Side-chain replacements in a nanobody directed at ClpS

The target was the bacterial ATP-dependent Clp protease adapter protein ClpS: MRKRSPFPNILPPRADAGGPATAPGVIETISEETKTNLAPPWHVIVRNDPINLMTYVTMVFQKVFGYTRQKAERHMMEVHKRGQSIVWTGGREPAEHYVRVLQQYHLLALMEQAEP

The starting binder was a nanobody, numbered here sequentially along its chain: QVQLQESGGGLVQAGGSLRLSCAASRSLSEFILINWYRQPPGMQRELVATIFISGAIKYADSVKGRFTISRDRARNTVYLQMNSLKPEDTGVYYCNAIKMNEERRSLSDYWGQGTQVTVSS

Backbone model:
Amino acid sequence: MRKRSPFPNILPPRADAGGPATAPGVIETISEETKTNLAPPWHVIVRNDPINLMTYVTMVFQKVFGYTRQKAERHMMEVHKRGQSIVWTGGREPAEHYVRVLQQYHLLALMEQAEP
Amino acid sequence: QVQLQESGGGLVQAGGSLRLSCAASRSLSEFILINWYRQPPGMQRELVATIFISGAIKYADSVKGRFTISRDRARNTVYLQMNSLKPEDTGVYYCNAIKMNEERRSLSDYWGQGTQVTVSS
Repeated sequence: MRKRSPFPNILPPRADAGGPATAPGVIETISEETKTNLAPPWHVIVRNDPINLMTYVTMVFQKVFGYTRQKAERHMMEVHKRGQSIVWTGGREPAEHYVRVLQQYHLLALMEQAEP
Repeated sequence: QVQLQESGGGLVQAGGSLRLSCAASRSLSEFILINWYRQPPGMQRELVATIFISGAIKYADSVKGRFTISRDRARNTVYLQMNSLKPEDTGVYYCNAIKMNEERRSLSDYWGQGTQVTVSS
């Protein structure tokens, strides 16, 4: 296939756990001006779905994002108690990838662009 | 150790029916959920139907009202009854099961080898 994959930093099927630099592929060298003038990042959001057990949701977060148990549990508790959680934030293409993977694990996942 | 074997595929005319089976080598109660996926020719694998350990069921919009997922716990088998088949239902159908390992705090995916469904017009 000649087209470039839209999945930056993705990829190991077992873990998206490459401790992503927040701003993945974004510039350690870019100035503050870049942060304020570019399009806002995208939030990946998981909404509560009573069909899914809390322990299942926690383990999906660990598998998909490579989070520690404690971090995955915090997100799961936000979903349970507050109805949703922003579980990841970053560029559009990686966010689209995470939404698809989370949906394959039967989580109610969506993405929204952050407000400026 | 977990093995899944699909069967029941074949050639059928549009409007026809087929029943797919997925026989598991372990009790169905070991899996938090079981999916049917399909892969149309030249396309990515897509989710078709899911049965959860609780008995709750979800379907893809494209198959609602035509397909029915069910299970027989005594035979460790999950079924996909496919009615009113269309040429676009053609593809390889895969059974997929997800098991939680609570001690290791991990999820495992198990896949069958697939069964071909061909719907002629």

The site on ClpS comprised Thr55, Tyr56, Thr58, Met59, Val60, Gln62, Lys63, Arg69, Gln104 and Tyr105 in helices, and Ile51, Asn52, Leu53 and His106 in loops. All structures and binding outcomes were computed, not measured. Each round altered the incumbent, the best design so far, which changed only upon a predicted gain. Replacements were always in the nanobody, and the residues named as their contacts belong to ClpS.

1. Tryptophan was put in place of Phe52, a CDR2 residue lying against Ile51 and His106. The replacement was predicted to diminish binding greatly. No reliable pose emerged, perhaps because the larger ring could not be accommodated in this version of the interface.

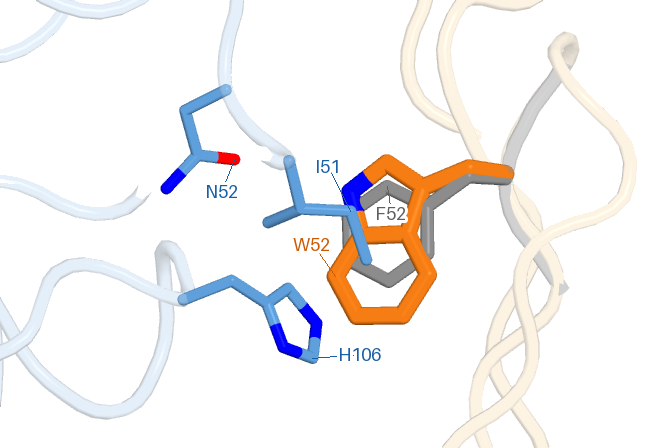
Tryptophan in place of Phe52, overlaid on the earlier pose near Ile51 and His106, with the old side chain gray, the new orange and target residues blue. In every panel, a dashed line is a polar contact in that particular model; only those that persist from model to model count as bonds in the text.

2. Valine went in place of Ala56 (CDR2), which touched Ile51, and methionine in place of Asp109 (CDR3), which formed a salt bridge with Lys63. Predicted binding was essentially unchanged. Val56 still met Ile51, and Met109 lay against Gln104 and Tyr105. Elsewhere, the binder's Arg105 reached Met59 and its Ile32 left Leu53. New packing may have offset the lost charge pair.

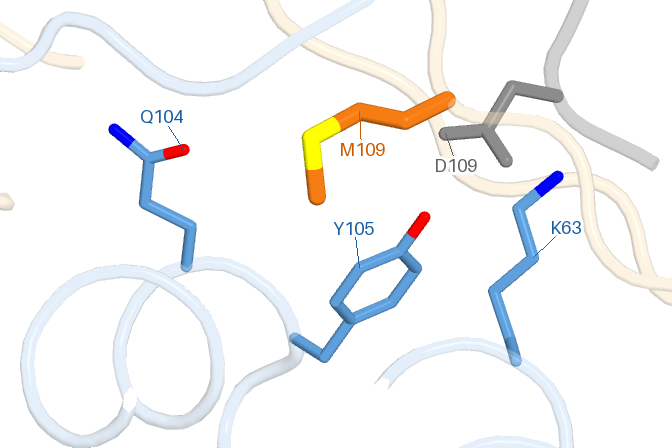
Methionine in place of Asp109, with the target's Lys63, Gln104 and Tyr105.

3. This round combined isoleucine in place of Leu33 (CDR1), a neighbor of His106, with leucine in place of Phe52, which contacted Ile51 and His106. The variant was predicted to bind more weakly. Its pose was uncertain; both replacements preserved hydrophobicity, so shape around His106 may have mattered.

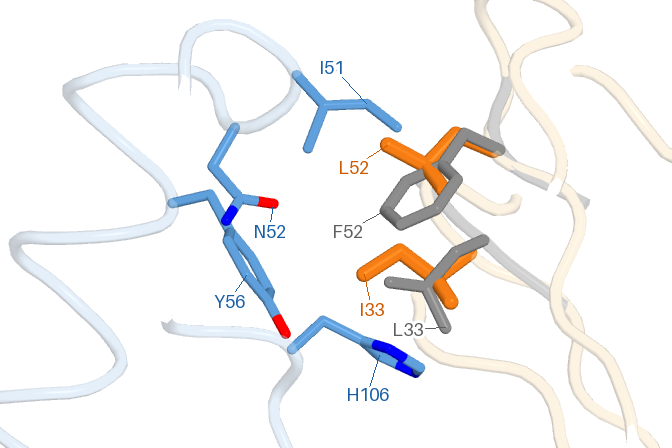
Isoleucine in place of Leu33 and leucine in place of Phe52, overlaid on the earlier pose near Ile51, Tyr56 and His106.

4. Tyrosine was introduced in place of Leu33, beside His106, and glutamine in place of Met100 (CDR3), which rested on Thr55, Tyr56 and Met59. A large predicted loss followed, with no dependable pose. A polar amide plausibly suited that largely nonpolar patch poorly, although the tyrosine could also have been responsible.

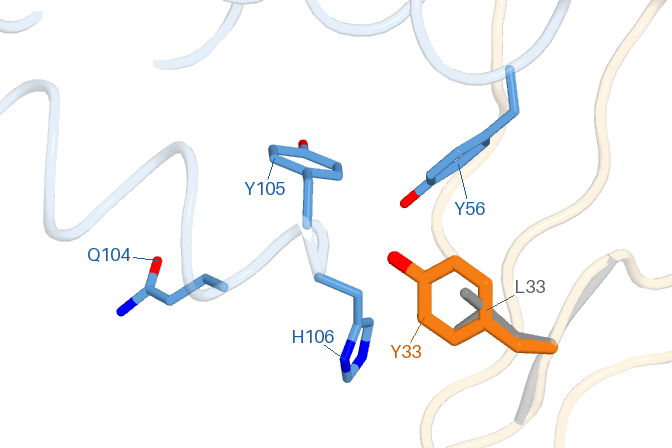
Tyrosine in place of Leu33, overlaid on the earlier pose near Tyr56, Tyr105 and His106.

5. Glycine stood in place of Asn35 (CDR1), a hydrogen-bond partner of His106, and leucine in place of Phe52, which covered Ile51 and His106. The pair was computed to be unfavorable. Gly35 made no lasting contact, and Leu52 retained only Ile51. In the shifted pose, the binder's Leu33 met Tyr56 and its Tyr37 hydrogen-bonded to His106 and the Gln104 backbone, apparently too little compensation.

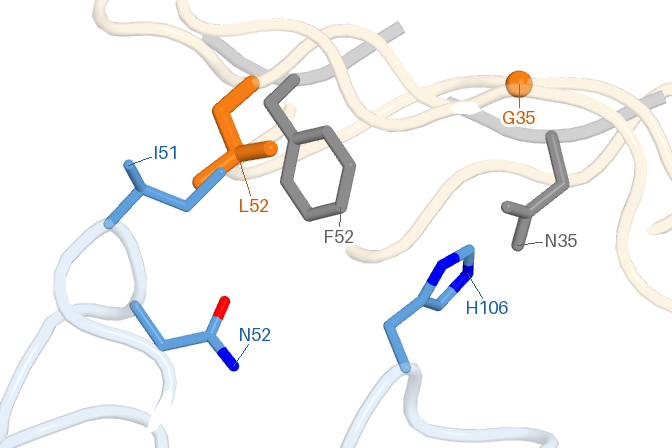
Glycine in place of Asn35 and leucine in place of Phe52, with Ile51, Asn52 and His106.

6. Leucine was put in place of Asn35, the partner of His106, and phenylalanine in place of Leu107 (CDR3), which contacted Tyr56, Met59 and Val60 and hydrogen-bonded through its backbone to Lys63. The variant was predicted to bind far more weakly and could not be placed reliably. Leucine's side chain cannot hydrogen-bond, and the ring may have crowded the helix.

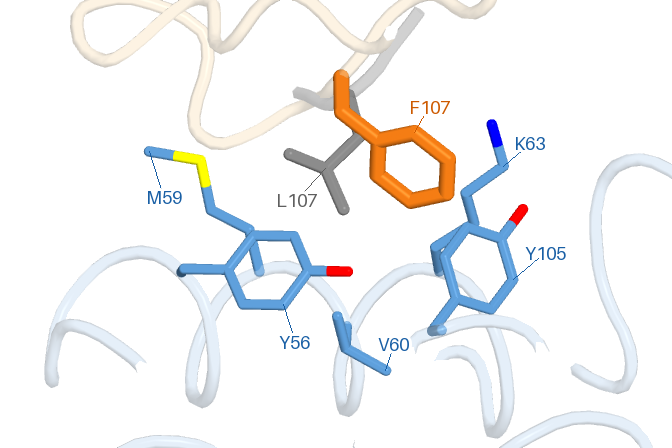
Phenylalanine in place of Leu107, overlaid on the earlier pose near Tyr56, Met59, Val60 and Lys63.

7. In CDR3, tyrosine went in place of Ser106, which only grazed Met59, and glutamate in place of Asp109, the partner of Lys63. Together they were predicted to diminish binding sharply, and the pose was unresolved. Since charge was conserved, added bulk or length may have disturbed the loop.

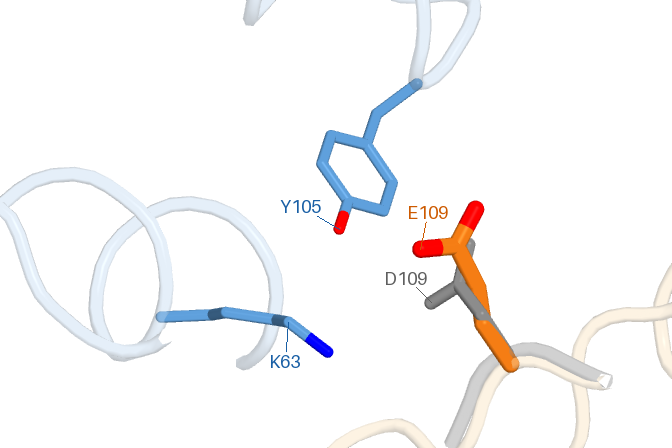
Glutamate in place of Asp109, overlaid on the earlier pose near Lys63 and Tyr105.

8. Glutamate was tried in place of Ile32 (CDR1), which lay against Leu53 and Tyr56. The result was a predicted loss. No trustworthy pose was found, consistent with the cost of stripping water from a carboxylate beside hydrophobic residues.

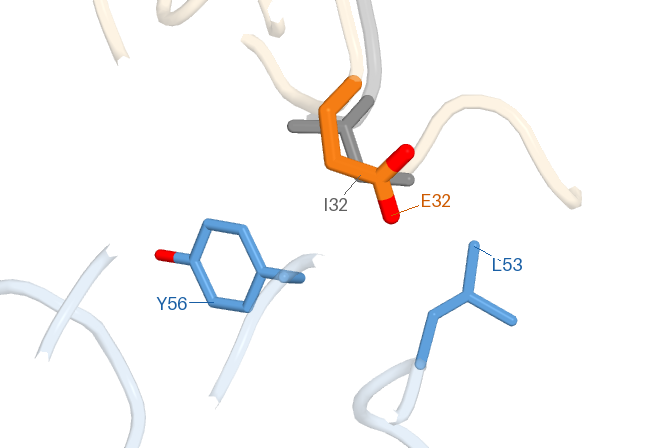
Glutamate in place of Ile32, with Leu53 and Tyr56.

9. Lysine was then tried in place of Ile32, at the same contact with Leu53 and Tyr56. It was computed to be strongly unfavorable and gave no settled pose. With both charges disfavored, this position appeared to need a nonpolar side chain.

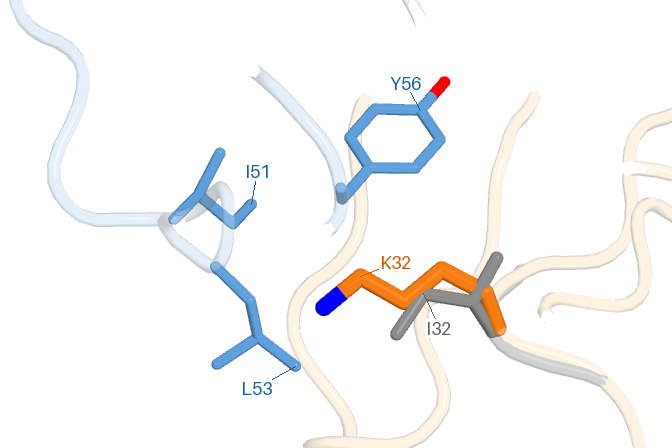
Lysine in place of Ile32, overlaid on the earlier pose near Ile51, Leu53 and Tyr56.

10. Valine in place of Ile32, the neighbor of Leu53 and Tyr56, accompanied phenylalanine in place of Arg105 (CDR3), which pressed against the similarly charged Arg69. The pair was predicted to boost binding, and the variant became the incumbent. Phe105 spread across Thr55, Thr58, Met59, Gln62 and Arg69, while Val32 kept only Tyr56. The binder's Leu33 gained Tyr56, and its framework Leu47 left His106. Relieved repulsion and broader packing were the likely causes, though neither replacement was tested alone.

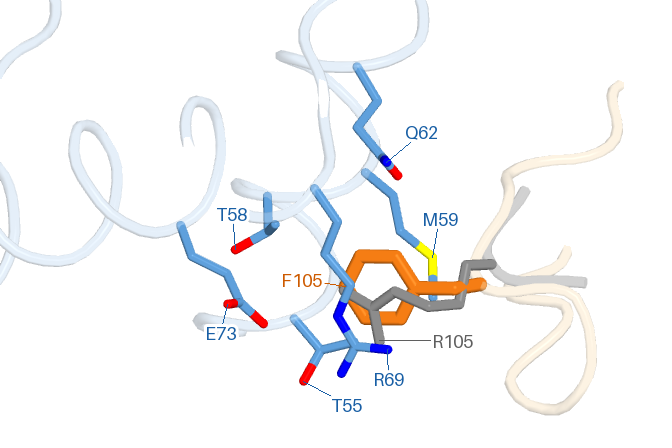
Phenylalanine in place of Arg105, with Thr55, Thr58, Met59, Gln62 and Arg69.

11. Tyrosine went in place of Ile98 (CDR3), which touched Tyr105, and phenylalanine in place of Asp109, the salt-bridge partner of Lys63. Predicted binding stayed about level. The pose moved, with Tyr98 meeting Tyr56 and Tyr105, Phe109 meeting Lys63 and Tyr105, and the binder's Leu33 leaving Tyr56. Aromatic packing seemingly just balanced what was surrendered.

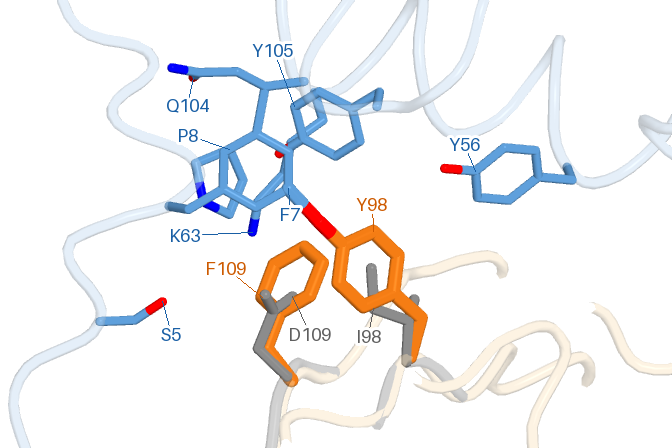
Tyrosine in place of Ile98 and phenylalanine in place of Asp109, near Tyr56, Lys63 and Tyr105, with the old binder overlaid on the new pose.

12. Isoleucine was put in place of Met100, which rested on Thr55, Tyr56 and Met59, and tyrosine in place of Leu107, which met Tyr56, Met59, Val60 and Lys63. The predicted loss was large, and no convincing pose remained. A branched chain or a bulky ring may have fitted this helix less well than the original residues.

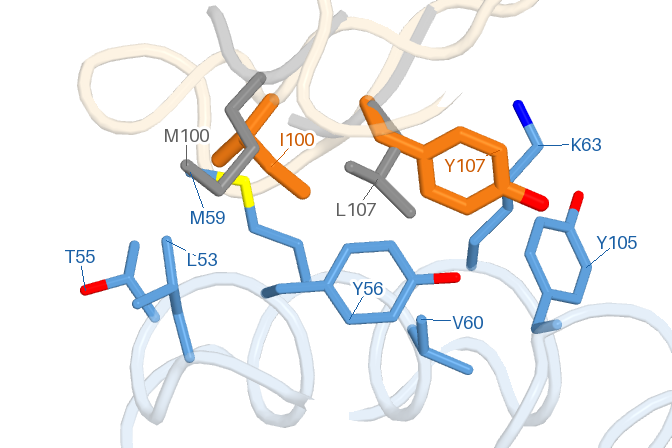
Isoleucine in place of Met100 and tyrosine in place of Leu107, overlaid on the earlier pose near Thr55, Tyr56, Met59 and Val60.

13. Tryptophan stood in place of Leu33, now touching Tyr56 and His106, and glutamate in place of Arg104 (CDR3), which had no persistent contact. This variant was predicted to bind more tightly and took over as the incumbent. Trp33 hydrogen-bonded to Tyr56 and lay against Tyr105 and His106. The binder's Ile98 gained Tyr56, although its Asp109 lost the salt bridge. The indole, offering both a broad face and a hydrogen-bond donor, was the likelier contributor, since Glu104 made no stable contact, but a charge effect could not be excluded.

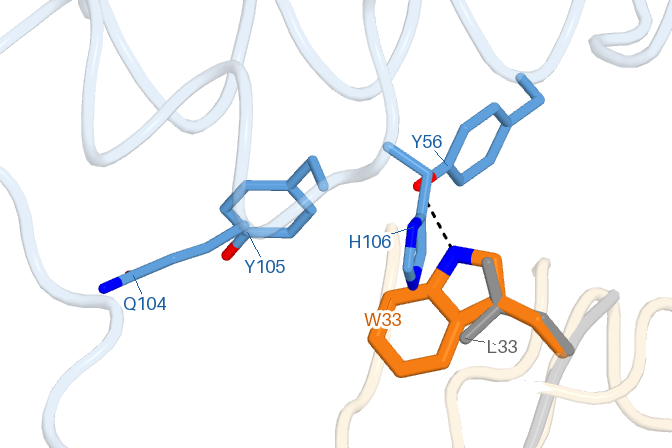
Tryptophan in place of Leu33, near Tyr56, Tyr105 and His106, with the old binder overlaid on the new pose.

14. Tryptophan was again put in place of Phe52, still against Ile51 and His106. The replacement was computed to be favorable and was carried into the incumbent. Trp52 kept the same partners in a shifted pose, so the contacts alone did not explain the gain. The contrast with round 1 suggested that the intervening replacements had let the larger ring fit.

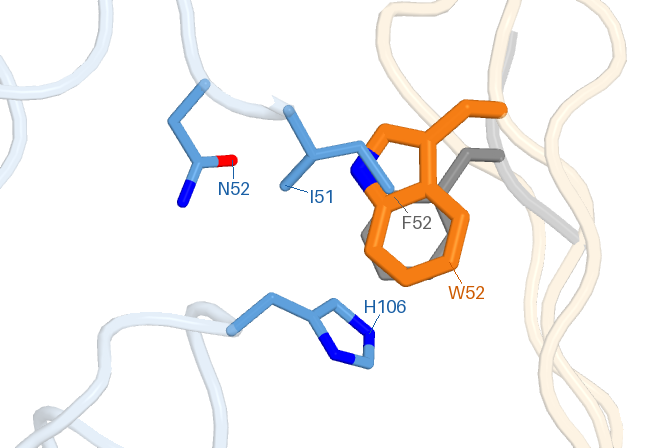
Tryptophan in place of Phe52, with Ile51, Asn52 and His106.

15. Isoleucine went in place of Leu28 (CDR1), which had no lasting contact, and methionine in place of Asp109, by then hydrogen-bonded to Tyr105. The pair was predicted to diminish binding greatly. Ile28 made no lasting contact either, and Met109 met Gln104 and Tyr105. As the pose moved, the binder's Leu107 gained Tyr105, but Trp33 lost Tyr105, Trp52 lost His106 and Ile98 lost Tyr56. Methionine had been tolerated in round 2, so the aspartate's newer hydrogen bond may have steadied this pose, unless Ile28 acted indirectly.

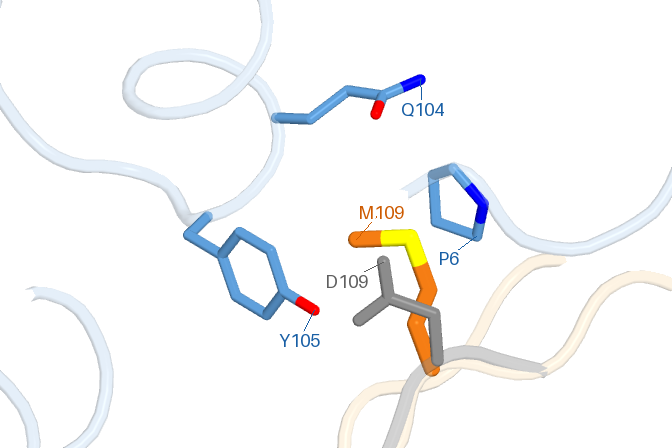
Methionine in place of Asp109, near Gln104 and Tyr105, with the old binder overlaid on the new pose.

16. Glycine was put in place of Asn35, still bonded to His106, and arginine in place of Leu107, which contacted Tyr56, Met59, Val60 and Lys63. The variant was predicted to bind much more weakly and lacked a reliable pose. Removing the hydrogen bond and bringing a positive charge onto a hydrophobic patch beside Lys63 could each have contributed.

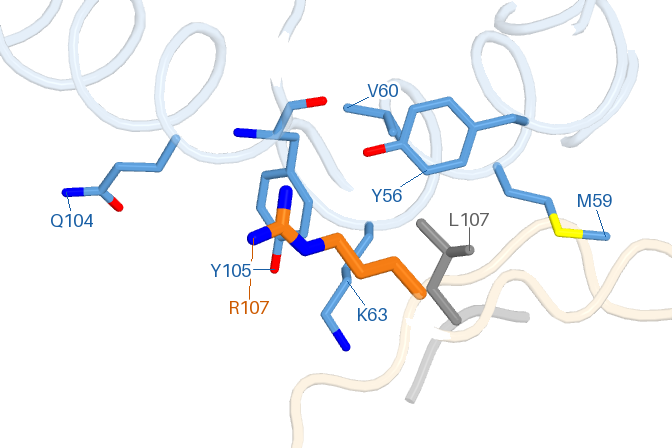
Arginine in place of Leu107, overlaid on the earlier pose near Tyr56, Met59, Val60 and Lys63.

The best design came from round 14 and carried Val32, Trp33, Trp52, Glu104 and Phe105. It was predicted to bind far more tightly than the starting nanobody, with a confidently modelled interface: QVQLQESGGGLVQAGGSLRLSCAASRSLSEFVWINWYRQPPGMQRELVATIWISGAIKYADSVKGRFTISRDRARNTVYLQMNSLKPEDTGVYYCNAIKMNEEEFSLSDYWGQGTQVTVSS

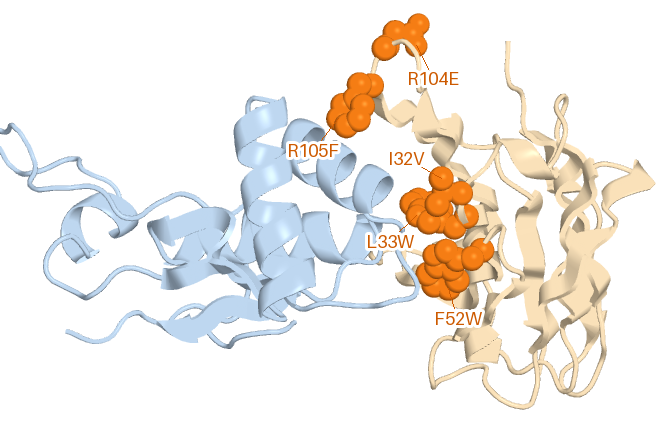
The final complex, with ClpS pale blue, the nanobody pale orange and the side chains that differ from the start as orange spheres.

Overall, the predictions favored nonpolar coverage of the ClpS helix bearing Tyr56 and Met59. The binder supplied this through a small aliphatic residue at 32, isoleucine at 98, methionine at 100, leucine at 107 and, facing the target's Arg69, an uncharged aromatic ring at 105. Around the target's His106, they favored tryptophans at binder positions 33 and 52, the latter only once other replacements were present, with hydrogen bonds from Asn35 and Thr50. The binder's Asp109 appeared dispensable as a salt bridge but worth keeping once it bonded to the target's Tyr105.

The predictions argued against either charge at binder position 32, and probably against a positive charge facing Arg69. Every variant that altered the binder's Asn35, Met100 or Leu107, or put leucine at 52, also gave a predicted loss. These replacements always came in pairs, so their individual costs remained uncertain, but the results favored preserving the polar anchor to His106 and avoiding bulkier or charged side chains at binder position 107.